# Side-chain choices in a minibinder against a DUF1971 protein

The target, a DUF1971 domain-containing protein from Alphaproteobacteria: MRNVLPDGVEKYAESPLFSEQTVPEKLISEHDLKAGVWGKLCVIDGTLEYHIPGGSHRSQLLKAGEYVVIEPQQVHFVKPVRNVQFKVEFYR

The starting minibinder, 73 residues long: QPPEFRLVIRLPAKTPAEKRRAVETLAAIAARLGVNVDAEDVVHRGFLVTRKDGKSVEIAIEGDTVRLIYEEQ

Computed backbone of the complex, before any changes:
């Protein structure tokens, strides 16, 4: 999974802090970010799976302090595992 | 620490057109409070938090309501 943002992007916004109880259905379902928008999925507490579906489905378990970079237009979803708190930072 | 000031605005909005107008109205209010919120991002994503200079604005679409939460430290 990608863990480096490209040079020249800047954070412009973020999600609320989500818990297992507050994570929106959209994030658990397959979705993507718009062209030109990068995400940084940050796990603050607990654990979360990050999934890239497809013929060669990839997944990564993320624990507190870990993150993954979401590429523009990359179809993905998340799966809460254990008492997660997480947020997404948005860059462009 | 609790914020020095907190404002909550809720607008009813059932249809997609009503939700877009509500988001645009709340983003305009946020701009007057000094925080530029990307209204199109909110419409597409359903939520966004923007922070600037000790201020934060969350705009979210929840069911038949669109809400703004403004906090200033």
């Amino acid at each position: 999974m990608r863990n480096v943002l490209p040079d020249g992007v800047e954070k412009y916004a973020e999600s609320p802090l989500f818990s297992e109880q507050t994570v929106p259905e959209k994030l658990i379902s397959e979705h993507d970010l718009k062209a030109g928008v990068w995400g940084k999925l940050c796990v603050i507490d607990g654990t979360l799976e990050y999934h890239i579906p497809g013929g060669s489905h990839r997944s990564q378990l993320l624990k507190a302090g870990e993150y993954v970079v979401i590429e523009p237009q990359q179809v993905h979803f998340v799966k809460p595992v254990r008492n997660v708190q997480f947020k997404v930072e948005f860059y462009r | 620490q609790p914020p020095e000031f907190r404002l909550v605005i809720r607008l009813p909005a059932k249809t997609p057109a009503e939700k877009r107008r509500a988001v645009e109205t709340l983003a305009a209010i946020a701009a007057r409070l000094g925080v530029n919120v990307d209204a199109e991002d909110v419409v597409h994503r359903g939520f966004l938090v923007t922070r600037k200079d000790g201020k934060s604005v969350e705009i979210a679409i929840e069911g038949d309501t669109v809400r703004l939460i403004y906090e200033e430290q």

The target site combines strand residues (Tyr12, Ala13, Glu14, Phe90, Arg92), helical Lys26 and Leu27, and loop residues including Ser15, Pro16, Phe18, Pro24, Asp32, Leu33 and Lys34. The binder meets it mainly through its second helix and second strand.

Every structure and binding outcome here is computed rather than measured. Each candidate is built from, and compared with, the best design so far, and its replacements carry forward only where stated.

## 1. D41W

Problem: What happens when D41W puts tryptophan in the binder's second helix?

Solution: The calculation strongly disfavors it. Asp41 hydrogen-bonds to target Tyr12 and rests against it, whereas the candidate has no reliable bound arrangement. The bulky ring probably cannot reproduce that compact polar contact.

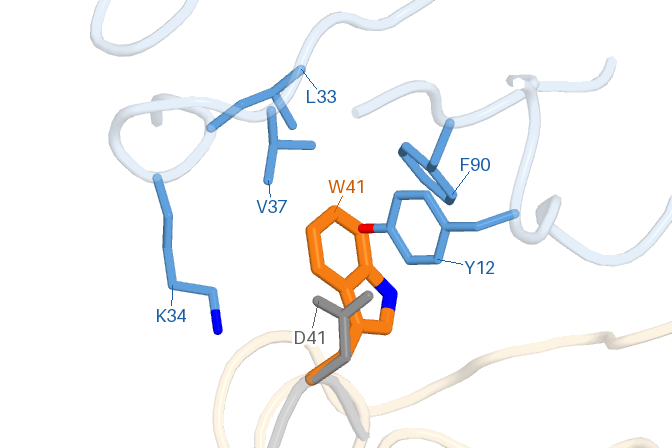
D41W overlaid on the earlier pose, with the old side chain gray, the new one orange, and target residues including Tyr12, Lys34 and Phe90 blue. Each close-up shows one of several predicted models, with close polar atoms joined by dashes; only those that persist from model to model count as bonds in the text.

## 2. R45K, F47M

Problem: How do R45K and F47M fare together?

Solution: They bring a large predicted loss. Binder Arg45 hydrogen-bonds to target Tyr12 and touches Phe90, while binder Phe47 nestles among target Ser15, Pro16, Phe18, Pro24, Leu27 and Phe90. Charge and hydrophobicity are preserved, yet docking becomes uncertain, suggesting that shape matters at one or both positions.

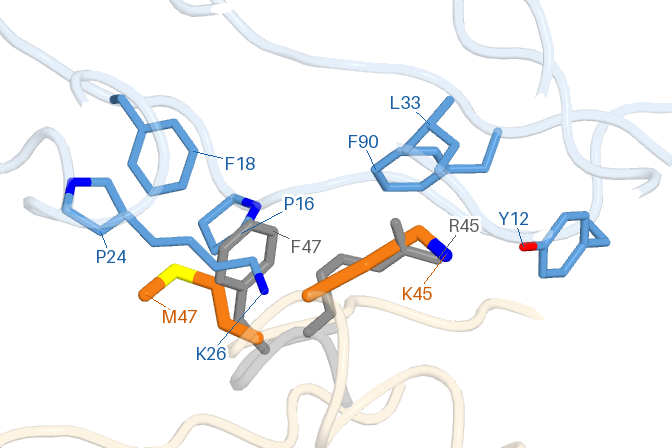
R45K and F47M with target Tyr12, Pro16, Phe18 and Phe90.

## 3. E72A

Problem: What does E72A do in the binder's fourth strand?

Solution: It is predicted to boost binding and carries forward. Neither glutamate nor alanine makes a lasting contact with the target, so the contacts do not explain the gain.

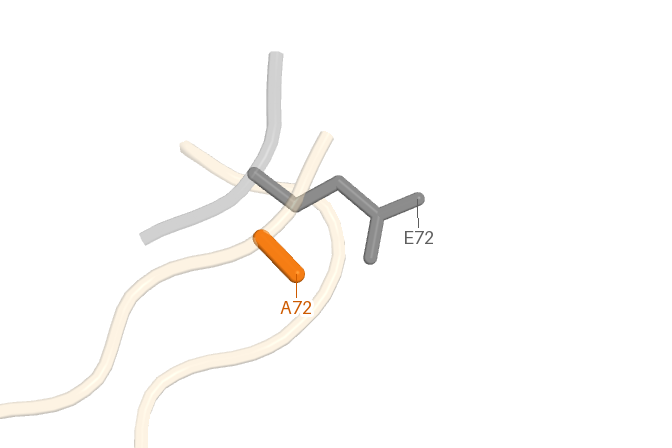
E72A, with no target residue near enough to draw.

## 4. R45W, F47I

Problem: What follows from pairing R45W with F47I?

Solution: The candidate is much less likely to bind, by the model, and has no dependable pose. Tryptophan lacks arginine's flexible, charged arm, and isoleucine lacks phenylalanine's flat face. Either could upset packing around target Phe90.

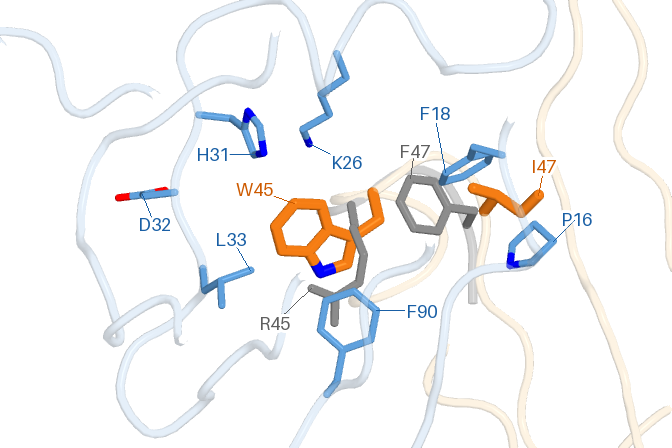
R45W and F47I near target Phe18, Lys26 and Phe90.

## 5. E58K

Problem: How does the charge reversal E58K affect the binder?

Solution: It is predicted to diminish binding. Both side chains reach from the third strand to target Pro16, so the contacts leave the loss unexplained. A less suitable local charge is one possibility.

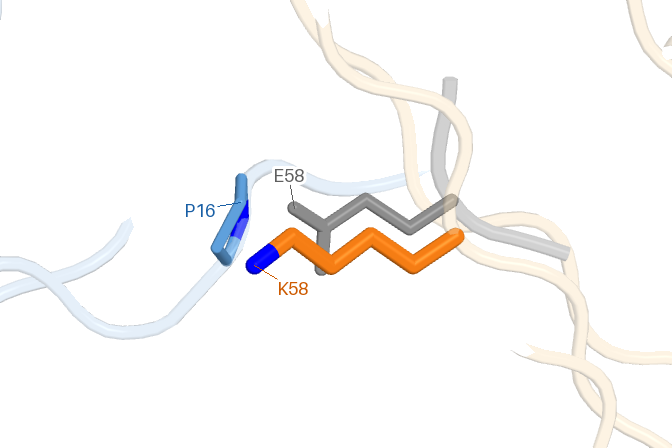
E58K beside target Pro16.

## 6. H44Q

Problem: What does H44Q do in the binder's second helix?

Solution: Predicted binding is essentially unchanged. Glutamine keeps the backbone hydrogen bond to target Lys26 but gives up histidine's contact with target Lys34, which apparently contributes little here.

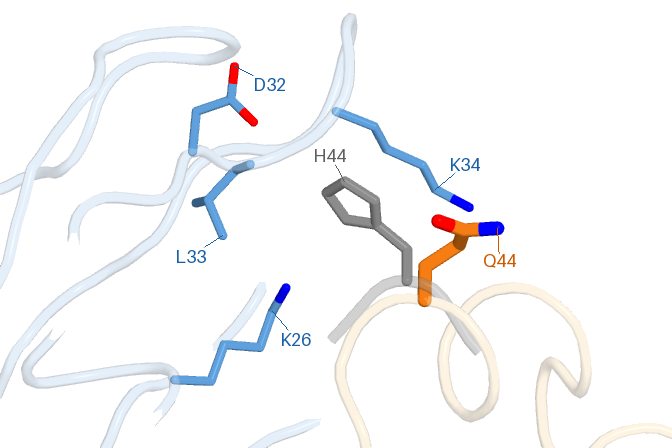
H44Q with target Lys26, Asp32, Leu33 and Lys34.

## 7. E40Q, V49K

Problem: How does the model respond to E40Q with V49K?

Solution: It predicts much weaker binding. Binder Glu40 only grazes target Lys34, but Val49 shares a backbone hydrogen bond with target Glu14 and lies along Glu14, Ser15 and Pro16. The candidate cannot be placed reliably. Losing a strand-friendly valine is a plausible cause, though neither replacement is tested alone.

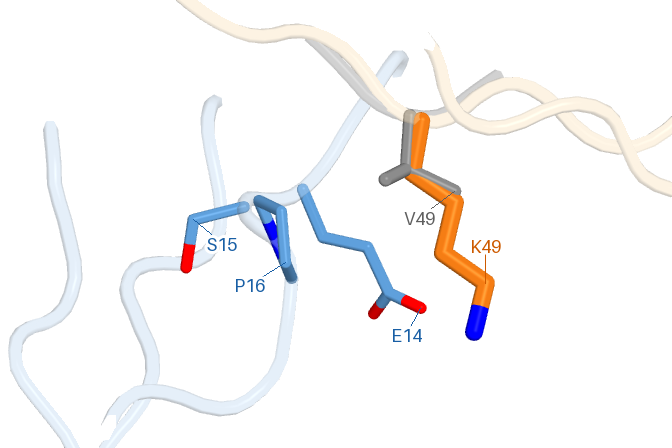
V49K alongside target Glu14, Ser15 and Pro16.

## 8. L48M

Problem: What comes of L48M in the binder's second strand?

Solution: The predicted loss is large. Methionine still touches target Ala13 and Phe90, but binder Arg45 loses its hydrogen bond to target Tyr12. Leucine's branched shape may help seat the surrounding interface.

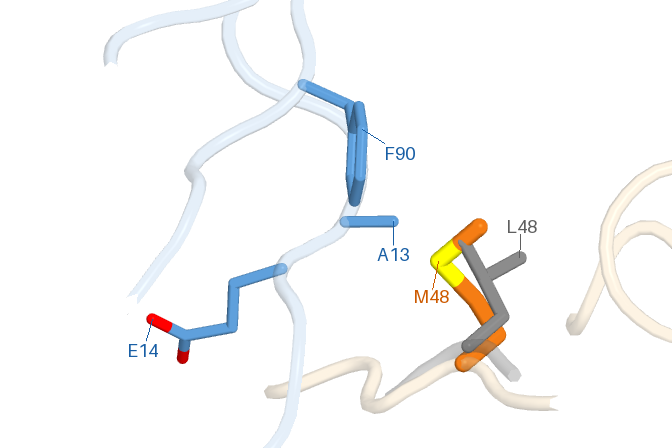
L48M with target Ala13, Glu14 and Phe90.

## 9. R45W, F47L, V49Y

Problem: How does the combination R45W, F47L and V49Y compare?

Solution: It is heavily disfavored by the calculation, and no trustworthy complex emerges. The original residues cover the target from Tyr12 and Phe90 to Pro16. Reshaping all three probably spoils that fit, despite the hydrophobic character of the newcomers.

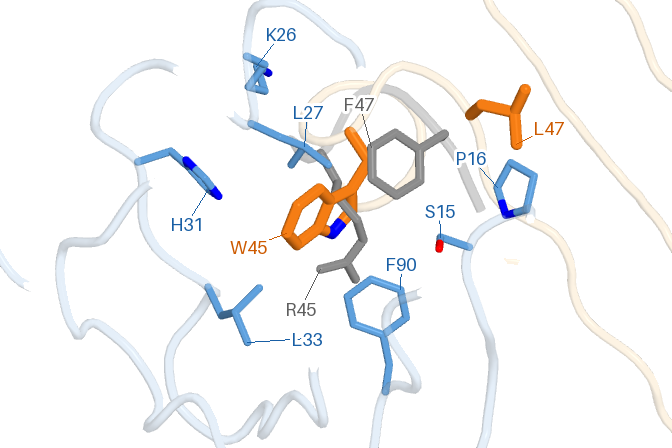
R45W and F47L near target Pro16, Leu27 and Phe90.

## 10. D41V, F47G

Problem: What results from D41V with F47G?

Solution: Binding is predicted to diminish sharply, leaving no convincing pose. Valine's side chain cannot hydrogen-bond to target Tyr12, and glycine offers no side chain to the patch around target Phe18. Both may contribute.

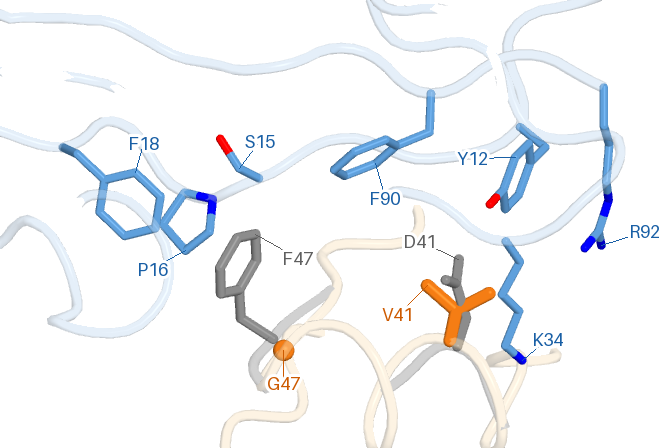
D41V and F47G overlaid on the earlier pose, with target Tyr12, Phe18 and Phe90.

## 11. H44R, F47L, R51E

Problem: What is the joint effect of H44R, F47L and R51E?

Solution: The model finds binding far less likely and gives no reliable placement. Binder Arg51 forms a salt bridge with target Glu14, which glutamate would be expected to repel. The binder also loses the Phe47 ring and the histidine beside target Lys34, so no single cause is isolated.

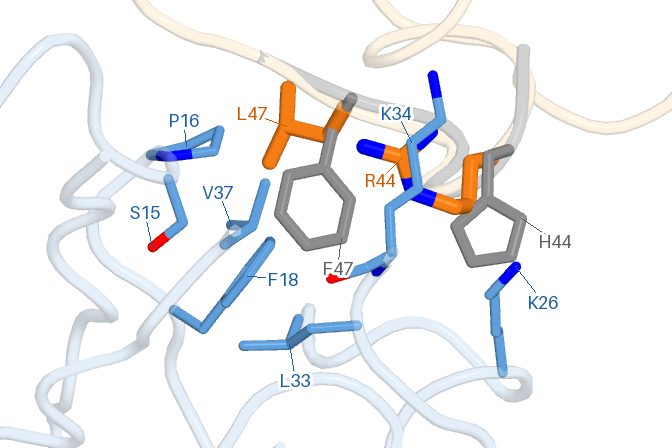
H44R and F47L overlaid on the earlier pose, with target Phe18, Lys26 and Lys34.

## 12. R45A, F47D, L48F

Problem: Where do R45A, F47D and L48F leave the design?

Solution: It is predicted to bind far more weakly, with its position unresolved. Alanine removes the group that bonds to target Tyr12, aspartate brings charge to a largely nonpolar patch, and phenylalanine may crowd target Ala13 and Phe90. Their separate effects are unknown.

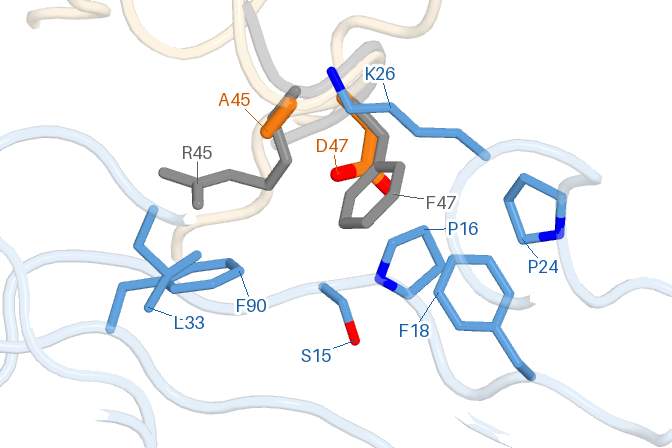
R45A and F47D overlaid on the earlier pose, with target Phe18, Pro24 and Phe90.

## 13. D41I

Problem: How does D41I fare on its own?

Solution: It causes a large predicted loss, and no credible complex forms. Isoleucine is much smaller than tryptophan yet also fares badly, suggesting that the binder needs aspartate's charge or its hydrogen bond to target Tyr12.

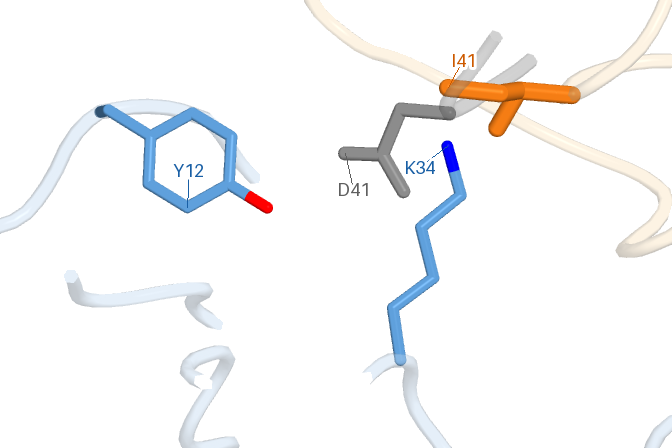
D41I near target Tyr12 and Lys34.

## 14. L48H

Problem: What happens when L48H introduces a polar ring?

Solution: The calculation disfavors it. Histidine retains contact with target Ala13 but not Phe90. Binder Arg45 also loses its bond to target Tyr12, and binder Phe47 parts from target Pro24 and Leu27. Leucine again appears to support its neighbors.

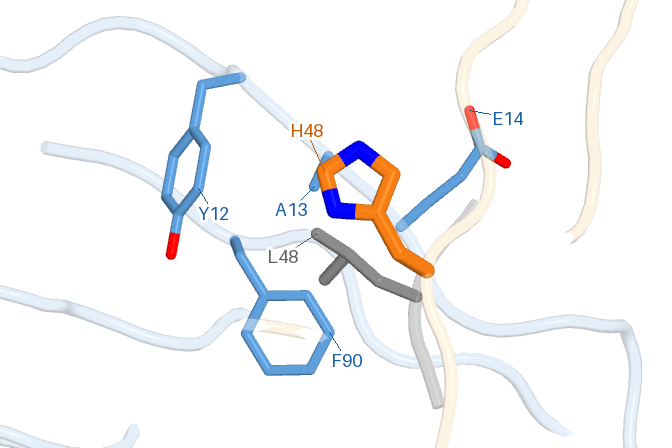
L48H with target Tyr12, Ala13, Glu14 and Phe90.

## 15. E40R, F47M, E58R

Problem: What do E40R, F47M and E58R do together?

Solution: They are predicted to diminish binding greatly, and the docking is uncertain. Acidic residues near target Lys34 and Pro16 turn positive, while a flexible chain replaces the binder's Phe47 ring. Charge, packing or both could be responsible.

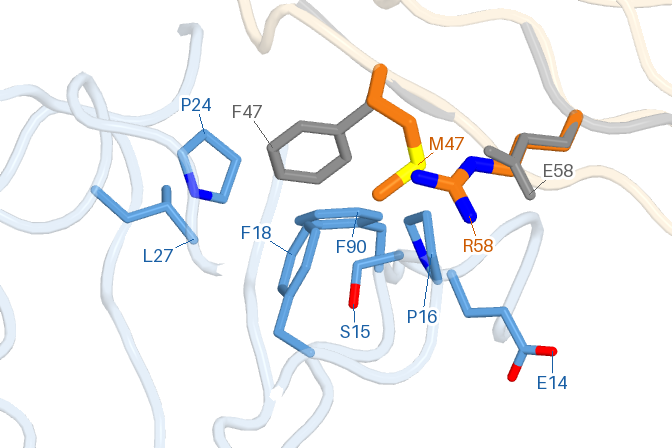
F47M and E58R overlaid on the earlier pose, with target Pro16, Phe18 and Phe90.

## 16. H44D

Problem: How does H44D affect the binder?

Solution: It yields a predicted gain and is kept. Asp44 preserves the backbone hydrogen bond to target Lys26 and replaces simple packing against target Lys34 with a salt bridge. That charge pairing probably supplies what neutral glutamine cannot.

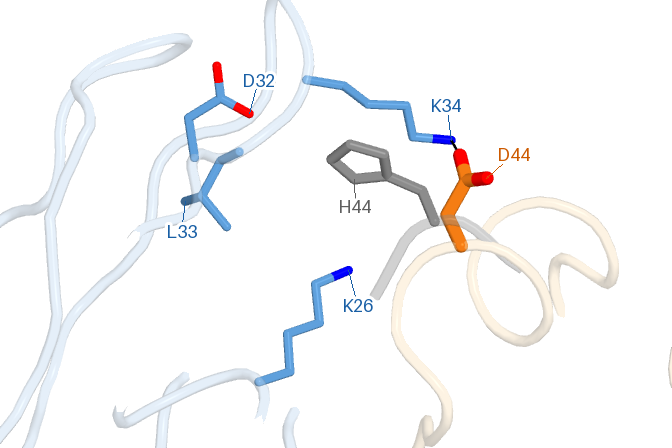
H44D with target Lys26, Asp32, Leu33 and Lys34.

## 17. R45N

Problem: What follows when R45N shortens a binder side chain?

Solution: The candidate is predicted to bind more weakly. Arginine's hydrogen bond to target Tyr12 and packing against Phe90 give way to glancing contacts with target Lys26 and Phe90. Asparagine seems too short to do the same work.

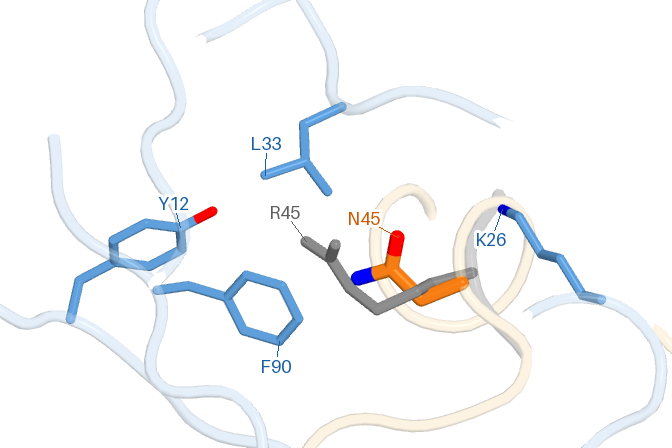
R45N near target Tyr12, Lys26, Leu33 and Phe90.

## 18. D44R, R45N

Problem: What happens when D44R accompanies R45N?

Solution: The pair is favored by the calculation, and both carry forward. Arg44 trades the salt bridge with target Lys34 for one with Asp32, hydrogen-bonds to that residue's backbone and lies against Lys34. Its backbone bond to target Lys26 persists, while Asn45 still only brushes the target. Since R45N alone is disfavored, Arg44 accounts for the recovery, probably by engaging target Asp32.

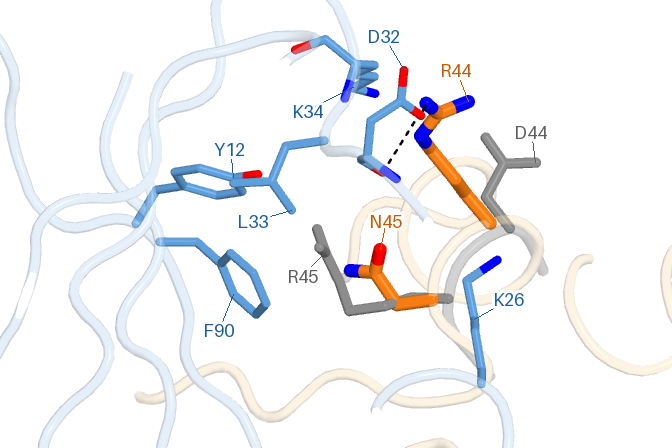
D44R and R45N with target Lys26, Asp32, Lys34 and Phe90.

## 19. E40D, R44H, R51K

Problem: How do E40D, R44H and R51K fare together?

Solution: The candidate is predicted to bind more tightly, and all three are kept. His44 gives up the salt bridge but hydrogen-bonds to both the side chain and backbone of target Asp32. It fits against target Asp32, Leu33 and Lys34 and retains the Lys26 bond. Binder Lys51 maintains the salt bridge to target Glu14, and Asp40 skims target Lys34, where Glu40 no longer has a steady contact. A closer fit to the loop may help, but no replacement can be credited alone.

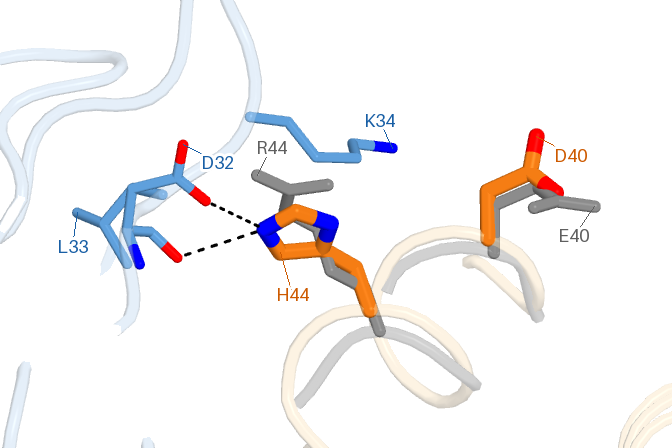
R44H and E40D beside target Asp32, Leu33 and Lys34.

## What the predictions favor

Candidate 19 is the best overall and is predicted to bind far more tightly than the start, with a confidently modelled interface. Its net replacements are E40D, R45N, R51K and E72A.

Its sequence: QPPEFRLVIRLPAKTPAEKRRAVETLAAIAARLGVNVDADDVVHNGFLVTKKDGKSVEIAIEGDTVRLIYEAQ

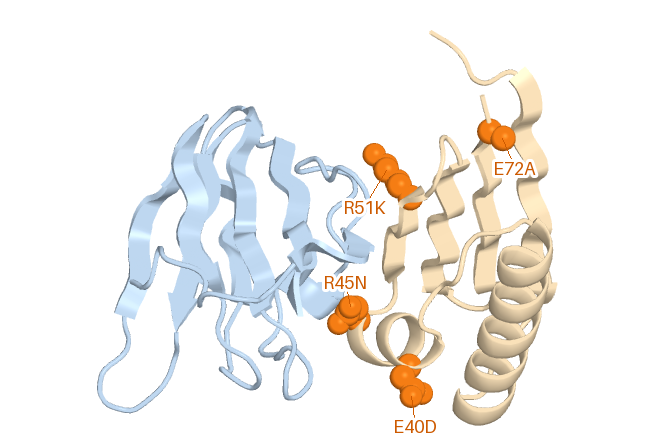
The final complex, with the target pale blue, the binder pale orange and side chains that differ from the start as orange spheres.

In the binder's second strand, the predictions favor a closely fitted hydrophobic run: aromatic Phe47 on the patch around target Phe18, branched Leu48 against target Ala13 and Phe90, and Val49 paired with the backbone of target Glu14. The evidence is most direct for Leu48, since the other two change only in combinations.

Around this core, they favor complementary polar groups. Binder Asp38 and Asp41 both end up forming salt bridges with target Lys34 and Arg92, and Asp41 also hydrogen-bonds to target Tyr12. A positive residue at binder position 51 pairs with target Glu14. Binder position 44 accepts varied polar side chains and does best when it engages the target loop from Asp32 to Lys34, a setting in which asparagine suffices at position 45.

The calculations argue against hydrophobic residues at binder position 41, methionine or histidine at 48, lysine at 58, and combinations that give up Phe47 or Val49.